Today's target is a winged helix family transcriptional regulator from Chloroflexota, possibly one domain of it.

Target sequence: MPAGDLLIDVDAHRVEVRGPSSLPSQTVHLTPTEFGLLQALAEHRGHALTRLEMIEQGLGYSYEGIERTVDSHIRNLRRKLAEAGASADLIETVFGVGYRLAEGGDS

Starting nanobody, numbered sequentially along the chain: QVQLVESGGGLVQAGDSLRLSCAASGRTFNLLRMGWFRQAPGKERERVASIGLLNGLTDYADSVKGRFTISRDNAKRTLYLQMNTLKPEDTAVYYCAARRTIDEWYWGQGTQVTVSS

Backbone model:
């Protein structure tokens, strides 16, 4: 996995951003909403999700927020990941559609 | 990679309860979802329940809603399925499954659940 990609350690309930060679990964503290959106994007990595799809798959139908608040949560998620060393383009805006988690290195 | 070992199956009477366990080991990083699937003789494998490992959201097949509860103990790396009010139609081999961040599932070898009337 290249530097700046995500490490999700579900046993530790932890999200980390992989550091450059020889440097440690950095832990990212996410709110439950940010975790939900990240999981939805990561489960469909490489594919764009609409805001409604992200709510349904990541937050559930009990979420009472409007679709536009997804943008605020994505902004915060992007900021937190970038502060930990992720690429600015890791979460992409797909104009007219929604958002996508960009593919990591080759699988 | 990821090893999944189910336990807790057995022979029970209709109306009884069972709790299945699945211990996960190996390279568990970037696992995003775990679940239970079942396969009765002569039928296709079907999803019973799944849970998102980051968001905790659960999903259930209609046939088990209200009777089965999926849960996970992150500290023990163990997935559970509480099966209440068992019916003969619940008879199947139950498989634990886990999904990584790429579209890839890992499977256990299964545990038999038999519900007699």
């Amino acid at each position: 996995m290249p530097a700046g990609d995500l490490l999700i350690d579900v046993d530790a309930h932890r999200v980390e951003v992989r550091g450059p060679s020889s440097l440690p990964s950095q832990t990212v503290h996410l709110t439950p909403t940010e975790f939900g959106l990240l999981q939805a994007l990561a489960e469909h990595r490489g594919h764009a999700l609409t805001r409604l799809e992200m709510i349904e798959q990541g937050l559930g139908y009990s979420y009472e927020g409007i679709e536009r608040t997804v943008d605020s949560h994505i902004r915060n998620l992007r900021r937190k990941l970038a502060e930990a060393g992720a690429s600015a383009d890791l979460i992409e805006t797909v104009f007219g559609v929604g958002y996508r988690l960009a593919e990591g290195g080759d699988s | 990679q990821v090893q999944l070992v189910e336990s807790g199956g057995g022979l029970v009477q209709a109306g009884d309860s069972l709790r299945l366990s699945c211990a996960a080991s190996g390279r568990t990083f970037n696992l995003l979802r775990m679940g239970w699937f079942r396969q009765a003789p002569g039928k296709e494998r079907e999803r019973v329940a799944s849970i998102g490992l980051l968001n905790g959201l659960t999903d259930y097949a209609d046939s088990v809603k209200g009777r089965f509860t999926i849960s996970r103990d992150n500290a023990k790396r163990t997935l559970y399925l509480q099966m209440n009010t068992l019916k003969p139609e619940d008879t199947a081999v139950y498989y634990c499954a886990a999904r990584r961040t790429i579209d890839e599932w890992y499977w256990g070898q299964g545990t038999q659940v038999t519900v007699s009337s």

All the structures here are computed, and so are the outcomes: each change in binding is a model's forecast, not a laboratory observation.

### Variant 1: R33N/G52T/L54Q

We begin with three mutations at once: Arg33 to Asn in CDR1, and Gly52 to Thr and Leu54 to Gln in CDR2. By the score, this variant is far inferior to the starting design, which therefore stays as the incumbent, our running best.

In the incumbent, the binder's Arg33 forms a salt bridge with the target's Glu43. Binder Leu54 sits among target Ile8, Val10, Phe35 and Gln39, and its backbone hydrogen-bonds to Gln39. Gly52 only grazes Gln39. The variant's predicted complex never settles, so there are no new contacts to read. A plausible reason is that asparagine has no charge to offer Glu43, and glutamine is a poor match for a largely greasy pocket. The three mutations come together, so we can't divide the blame.

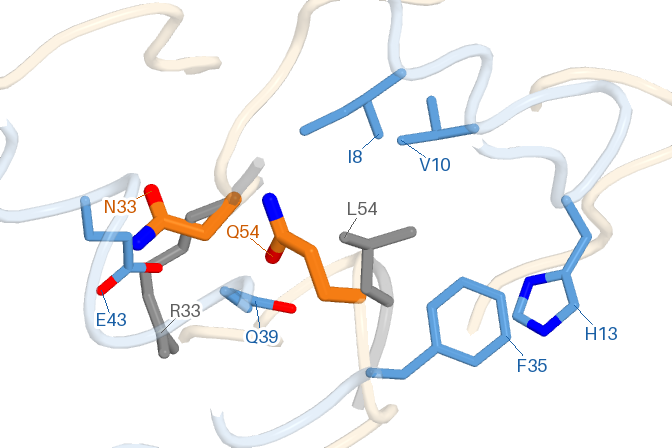
Close-up of R33N and L54Q placed on the earlier design's pose, with the old side chains gray, the new ones orange, and target residues including Val10, Phe35, Gln39 and Glu43 blue. The close-ups each come from a single predicted structure, whose polar contacts are dashed; some don't hold up in repeat predictions, and the text doesn't count them.

### Variant 2: L31I

Now a single mutation in CDR1, Leu31 to Ile. This variant is superior by the score, so L31I is carried forward.

The side chain itself tells us little. Leu31 lightly touches the target's Ile8 and Val10, and Ile31 lightly touches Val10 alone. The gains appear nearby: binder Arg33 now lies against target Glu43 as well as pairing with its charge, the backbone of binder Leu53 hydrogen-bonds to Gln39, and binder Leu54 reaches Leu38. Perhaps the change of side-chain shape lets the neighbors settle better, but the contacts don't prove it.

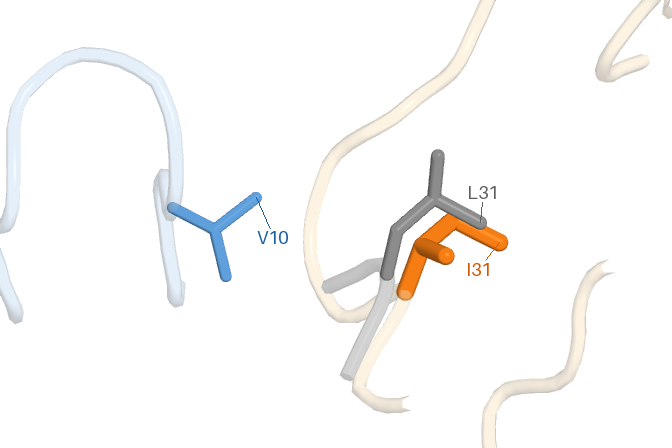
Close-up of L31I beside target Val10.

### Variant 3: L57F

Next comes Leu57 to Phe, late in CDR2. The variant is far inferior by the score, and the incumbent keeps its leucine.

Leu57 rests against the target's Leu59 and Gly60. Phe57 leaves both and makes only a faint contact with Glu56. Elsewhere, the backbone of binder Asn55 loses its hydrogen bond to Gln39, and binder Ile102, in CDR3, loses both its backbone pairing with Glu43 and its contact with His44. Phenylalanine is just as greasy as leucine, so the likelier problem is its larger, flat ring, which may not fit where leucine does.

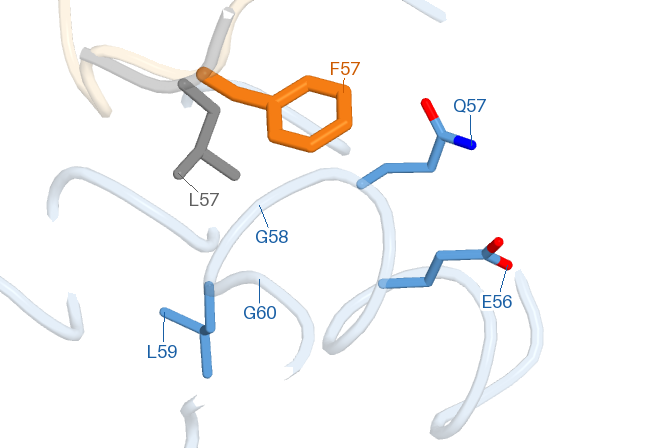
Close-up of L57F near target Glu56, Gln57, Gly58, Leu59 and Gly60.

### Variant 4: F29Y/N30V/L53Y

Three mutations again: Phe29 to Tyr and Asn30 to Val in CDR1, with Leu53 to Tyr in CDR2. The set is far inferior by the score, and none of it is kept.

In the incumbent, binder Phe29 lies against target Leu7 and Asp9. Asn30 does two jobs: its side chain hydrogen-bonds to the backbone of Leu6 and Ile8, and its own backbone pairs with that of Ile8. Leu53 touches Val10, with its backbone bonded to Gln39. The model finds no dependable arrangement for the variant. Valine's side chain can't form hydrogen bonds, which makes N30V a suspect, but this trio can't single it out.

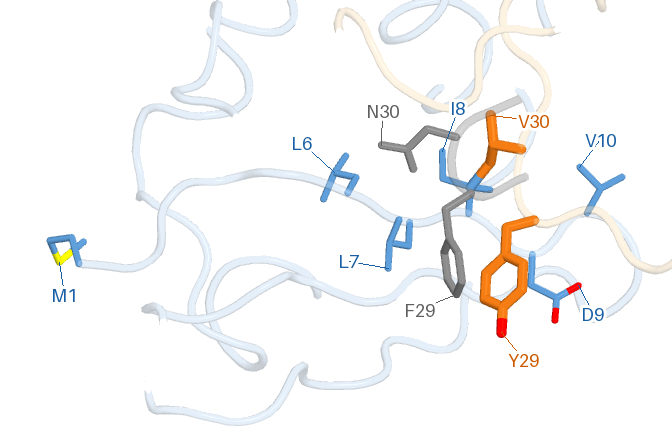
Close-up of F29Y and N30V near target Leu6, Leu7, Ile8 and Asp9.

### Variant 5: F29I/I102L/E104D

This variant combines Phe29 to Ile in CDR1 with Ile102 to Leu and Glu104 to Asp in CDR3. It is superior by the score, and all three mutations join the incumbent.

Very little moves. Ile29 keeps the contacts with the target's Leu7 and Asp9. Leu102 keeps its backbone pairing with Glu43 and its contact with His44. Residue 104 has no steady target contact before or after. The one gain is a hydrogen bond from binder Thr28 to target Asp11. The swaps at 29 and 102 are greasy for greasy, which may be why those contacts survive, but nothing here shows which mutation brings the improvement.

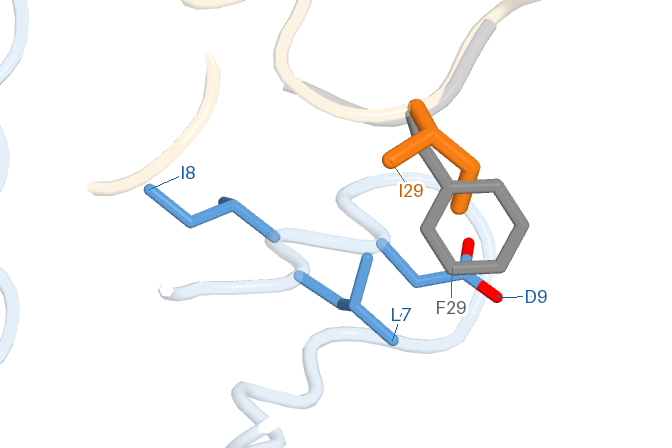
Close-up of F29I near target Leu7, Ile8 and Asp9.

### Variant 6: L32P

Here Leu32, in CDR1, becomes proline. The variant is far inferior by the score, and Leu32 stays.

The incumbent's Leu32 is well buried in the interface. Its side chain meets target Ile8, Ala42 and Glu43, and its backbone hydrogen-bonds to Gln39. With proline, the predicted binding pose falls apart. Proline is greasy too, so polarity isn't the issue; its smaller, rigid ring probably can't stand in for leucine's flexible chain.

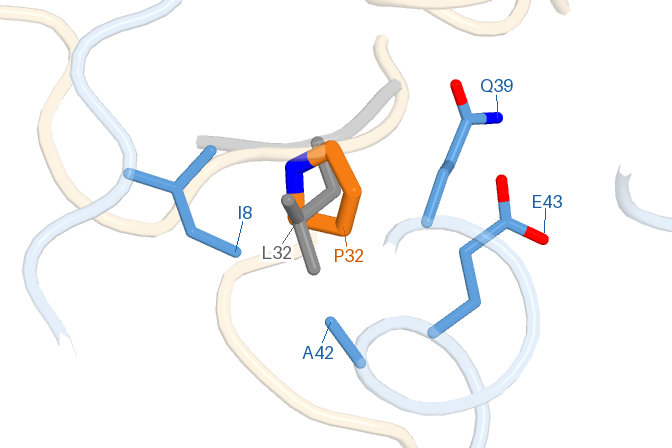
Close-up of L32P near target Ile8, Gln39, Ala42 and Glu43.

### Variant 7: N30V

Asn30 to Val returns, this time alone. It is far inferior by the score, and the incumbent is unchanged.

This is a useful test, because N30V by itself is enough for a large predicted loss. The asparagine's hydrogen bonds to the backbone of target Leu6 and Ile8 vanish, as does the backbone pairing with Ile8, leaving Val30 with a glancing touch on Ile8. Binder Ile29 also loses Leu7, Leu53 loses its backbone bond to Gln39, and Leu54 loses Leu38. Leu57 picks up Gly58, which is small compensation. The likely cause is valine's inability to replace the asparagine side chain's hydrogen bonds.

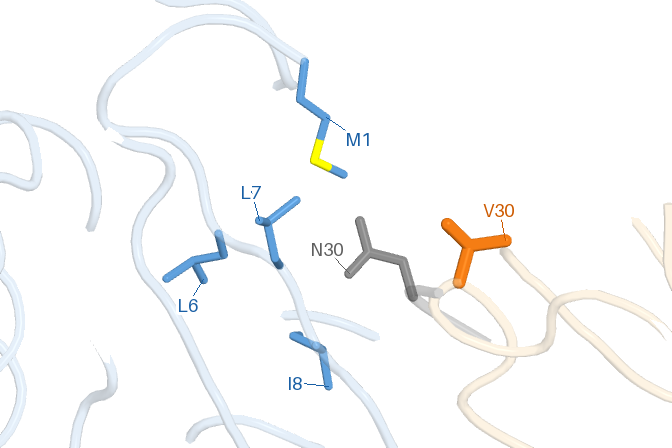
Close-up of N30V near target Met1, Leu6, Leu7 and Ile8.

### Variant 8: L54R/L57Y/L102Q

Two CDR2 leucines change, Leu54 to Arg and Leu57 to Tyr, along with Leu102 to Gln in CDR3. The variant is far inferior by the score, and all three leucines remain.

Binder Leu54 now touches target Ile8, Val10, Phe35, Leu38 and Gln39; Leu57 covers Leu59 and Gly60; Leu102 pairs with Glu43 through its backbone and touches His44. None of this can be traced in the variant, whose pose is unresolved. Placing arginine's charge among so many greasy target residues is a reasonable suspect, though the other two mutations could contribute.

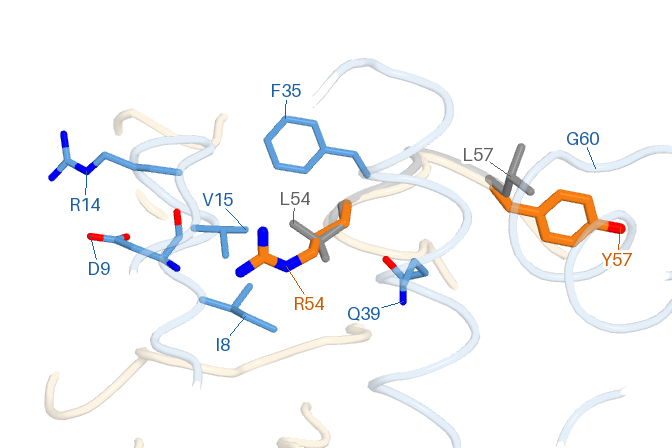
Close-up of L54R and L57Y placed on the earlier design's pose, near target Ile8, Phe35, Gln39 and Gly60.

### Variant 9: G52N

Gly52, in CDR2, becomes asparagine. This variant is inferior by the score, though not by the wide margin of some others, and glycine stays.

Gly52 merely brushes target Gln39, whereas Asn52 gains a hydrogen bond to Glu43. That sounds attractive, but there is a price: the backbones of binder Leu32 and Leu53 both lose their bonds to Gln39, and Leu54 loses Ile8. Leu57 adds a contact with Gln57. Perhaps a side chain where glycine had none pushes the neighboring loops out of place.

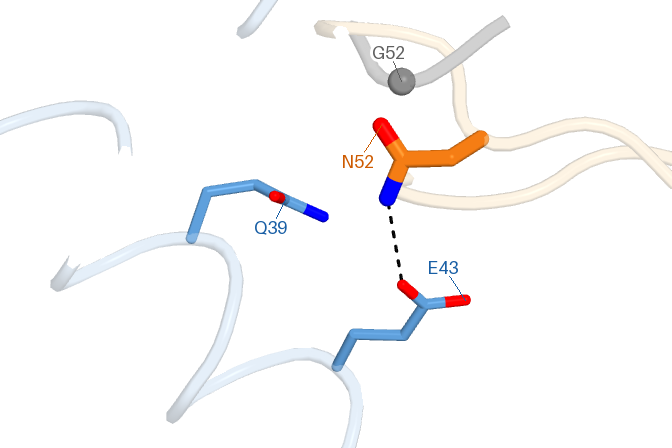
Close-up of G52N near target Gln39 and Glu43.

### Variant 10: I29L/R33Y/T101Y

This one joins Ile29 to Leu and Arg33 to Tyr in CDR1 with Thr101 to Tyr in CDR3. It is far inferior by the score, so the incumbent holds.

Before the change, binder Ile29 touches target Leu7 and Asp9, Arg33 both contacts and pairs in charge with Glu43, and Thr101 skims Glu43. Afterward the model gives no trustworthy pose. Tyrosine, like the asparagine tried earlier at 33, carries no positive charge for Glu43, which may well matter. Both tests of position 33 include other mutations, however.

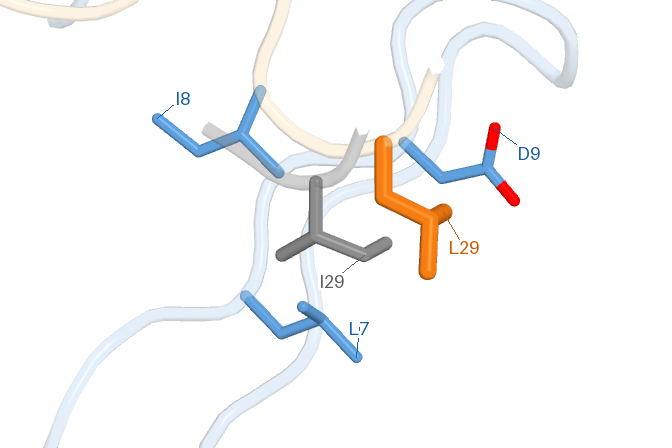
Close-up of I29L near target Leu7, Ile8 and Asp9.

### Variant 11: L32Q

Leu32 changes alone again, now to glutamine. The result is far inferior by the score, and leucine is retained.

The contacts at stake are the same as before: target Ile8, Ala42 and Glu43 around the side chain, and Gln39 at the backbone. Once more the complex fails to settle. Glutamine is close to leucine in size but polar, so the likely cost is the greasy contact with Ile8 and Ala42.

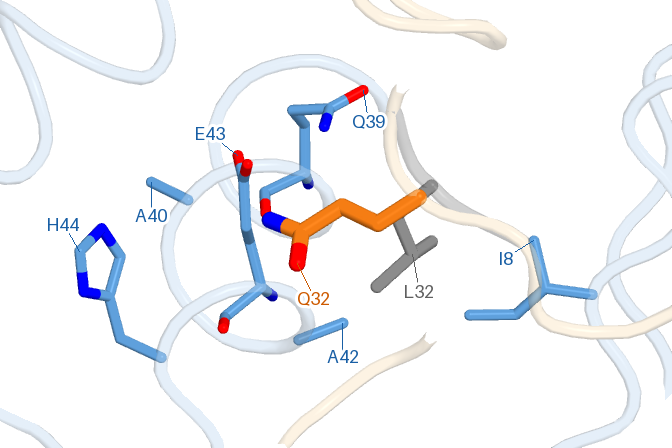
Close-up of L32Q placed on the earlier design's pose, near target Ile8, Gln39, Ala42 and Glu43.

### Variant 12: L53I/L54S/N55Q

Three neighbors in CDR2 change together: Leu53 to Ile, Leu54 to Ser and Asn55 to Gln. The variant is far inferior by the score, and the incumbent keeps its loop.

Binder Leu53 touches target Val10, and Leu54 fills the greasy patch around Phe35 and Leu38. The Asn55 side chain hydrogen-bonds to the backbone of Gln57 and Gly58. All three residues also use their backbones to bond with Gln39. No stable pose survives the change. Serine is too small and polar to replace Leu54's greasy contacts, a likely contributor, but the trio doesn't isolate it.

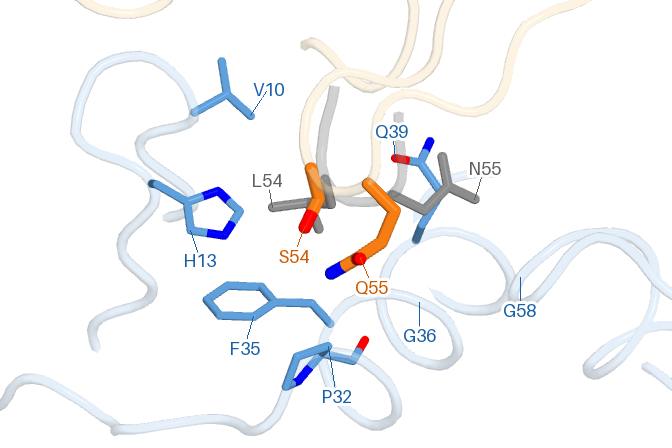
Close-up of L54S and N55Q placed on the earlier design's pose, near target Val10, Phe35, Gln39 and Gly58.

### Variant 13: I29V/N30D/N55S

Now Ile29 to Val and Asn30 to Asp in CDR1, with Asn55 to Ser in CDR2. By the score the variant is far inferior, and nothing is carried forward.

Again the prediction offers no reliable pose. What it puts at risk is Ile29's contact with target Leu7 and Asp9, Asn30's bonds with Leu6 and Ile8, and Asn55's with Gln39, Gln57 and Gly58. Aspartate brings a negative charge close to the target's own Asp9, so repulsion is possible. That remains a guess while three mutations travel together.

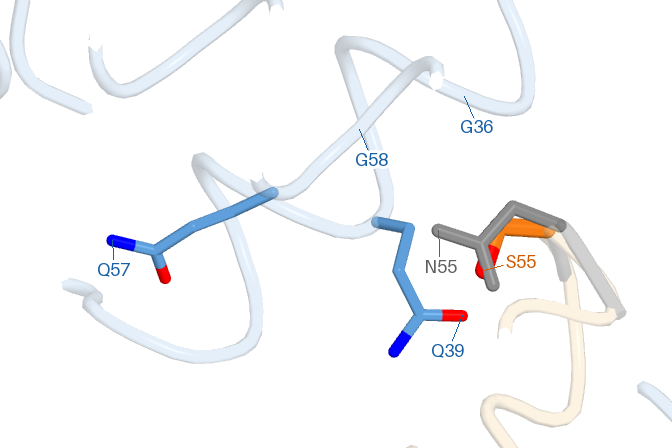
Close-up of N55S placed on the earlier design's pose, near target Gly36, Gln39, Gln57 and Gly58.

### Variant 14: I31Q

Ile31, the CDR1 residue gained earlier, becomes glutamine. The variant is far inferior by the score, and isoleucine stays.

Ile31 has only a light contact with target Val10, yet with Gln31 the whole pose is lost. Glutamine's polarity may suit this spot poorly, but so slight a contact doesn't explain so large a drop.

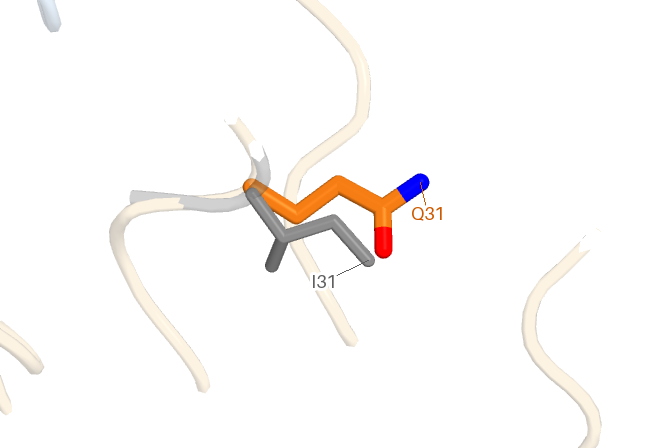
Close-up of I31Q, with no target residue close enough to be drawn.

### Variant 15: L53Y/R100F/L102V

Leu53 to Tyr in CDR2 meets Arg100 to Phe and Leu102 to Val in CDR3. The combination is far inferior by the score, and the incumbent stands.

This time the pose is readable. Binder Tyr53 keeps target Val10 and Gln39, and its backbone adds a bond to His13. CDR3 fares worse: Phe100 loses Arg100's faint touch on Ala42 and Glu43, while Val102 loses both the backbone pairing with Glu43 and the contact with His44. Thr28 also loses Asp11, Asn30 loses Leu6, and Leu54 loses Val10. Valine's shorter side chain may not reach His44, but the cause of the wider loss is unresolved.

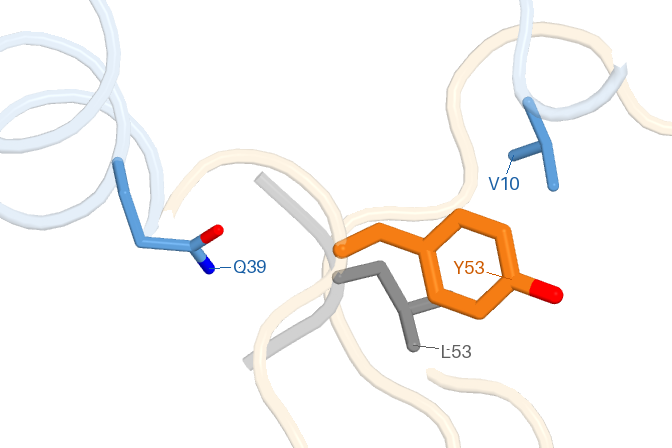
Close-up of L53Y near target Val10 and Gln39.

### Variant 16: L57F/T101S/L102F

Leu57 to Phe reappears, joined by Thr101 to Ser and Leu102 to Phe in CDR3. The variant is far inferior by the score, and is set aside.

Binder Phe57 shifts from target Leu59 and Gly60 to Glu56 and Gln57. Ser101 and Phe102 have no lasting target contact, so the pairing with Glu43 goes. Leu32 loses Ile8 and its backbone bond to Gln39, and Leu53 loses its Gln39 bond too. A new salt bridge between binder Arg27 and target Asp9 doesn't rescue the score. As with L57F alone, the bulky ring seems a poor substitute for leucine.

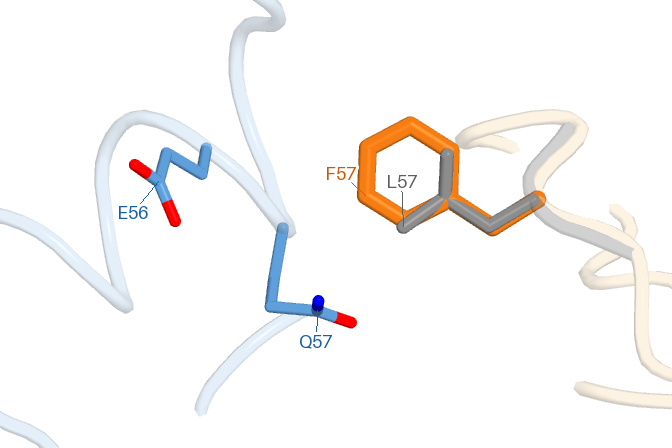
Close-up of L57F, with the old binder laid onto the new pose, near target Glu56 and Gln57.

### Variant 17: I31W/L53Y/L102Y

Three larger aromatics arrive: Ile31 to Trp in CDR1, Leu53 to Tyr in CDR2 and Leu102 to Tyr in CDR3. They are far inferior by the score, and the incumbent is untouched.

Trp31 still only skims the target, at Ile8 and Val10, and Tyr53 keeps Val10 and Gln39. Tyr102 is the one that moves, trading Glu43 and His44 for Arg45 and the backbone of Gly104. Binder Arg99 gains a hydrogen bond to the backbone of Glu43. Tyrosine's added size may draw residue 102 away from its original partners, though new contacts are gained as well, and they don't account for the size of the loss.

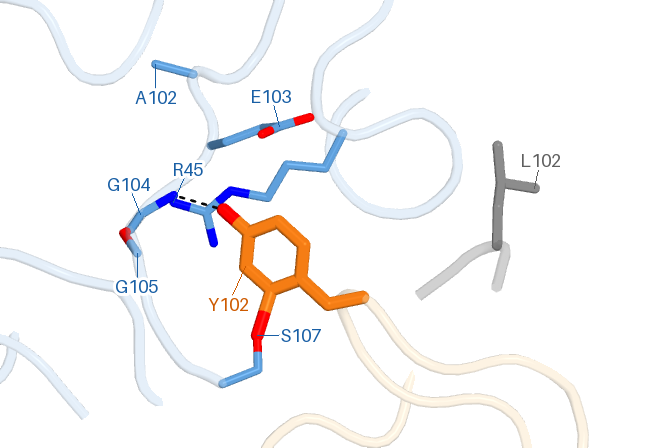
Close-up of L102Y, with the old binder laid onto the new pose, near target Arg45, Glu103 and Gly104.

### Variant 18: L53S/N55S/L102Q

Leu53 and Asn55, both in CDR2, become serine, and Leu102 in CDR3 becomes glutamine. This variant is superior by the score, and all three mutations are adopted.

Binder Ser53 keeps its contact with target Val10 and its backbone bond to Gln39. Ser55 keeps Gln39 but gives up the side-chain bonds to Gln57 and Gly58. Gln102 holds its backbone pairing with Glu43 and lets go of His44. Meanwhile Arg27 forms a salt bridge with Asp9, and Thr28 pairs with Val10 through its backbone. There are losses too: Asn30 drops Leu6, Leu32 drops Ile8, and Leu54 drops Val10. Perhaps the polar swaps are tolerated because the backbone bonds remain, but the contacts don't say which mutation helps.

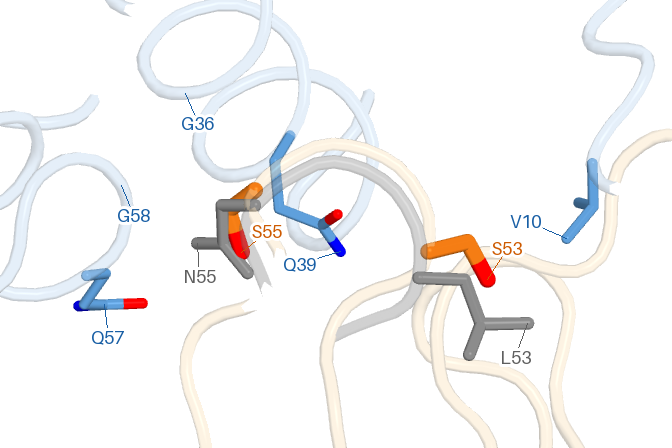
Close-up of L53S and N55S near target Val10, Gln39, Gln57 and Gly58.

### The overall best

The last variant is the overall best, and by the score it is far superior to the starting design. It carries F29I/L31I/L53S/N55S/I102Q/E104D.

Final design: QVQLVESGGGLVQAGDSLRLSCAASGRTINILRMGWFRQAPGKERERVASIGSLSGLTDYADSVKGRFTISRDNAKRTLYLQMNTLKPEDTAVYYCAARRTQDDWYWGQGTQVTVSS

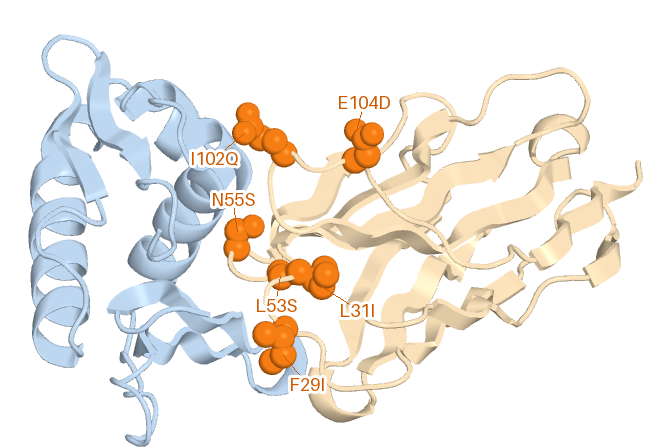
The whole final complex, with the target pale blue, the binder pale orange, and the side chains that differ from the start shown as orange spheres.

### What this target wants from a binder

The predictions favor a greasy center with polar and charged contacts around it. At binder position 32, leucine is the clear preference: proline and glutamine each fail alone. Leucine at 54 looks equally valuable against target Ile8, Phe35 and Leu38, though its polar and charged replacements were only tried in company. At 57, leucine is favored over phenylalanine, which fails alone and in combination.

Position 30 wants asparagine, whose side chain bonds to the target's backbone at Ile8; valine alone is costly. Position 33 appears to want arginine's positive charge for Glu43, with the caveat that both replacements had partners. Arg72 and Arg77 lie near Asp11 and were never varied. Glycine is preferred at 52, even though asparagine there gains a bond.

Other positions are more forgiving. Isoleucine suits 31, while glutamine there does not. Isoleucine is accepted at 29, and serine at 53 and 55, always as part of a set. At 102, the backbone pairing with Glu43 persists with isoleucine, leucine or glutamine, and is absent in the sets that bring valine, phenylalanine or tyrosine.

So the predictions favor keeping the leucines at 32, 54 and 57, protecting the bonds to Gln39 and Glu43, and avoiding added bulk at 57 or a side chain at 52. A single new contact is no guarantee: several inferior variants gain one while losing more elsewhere.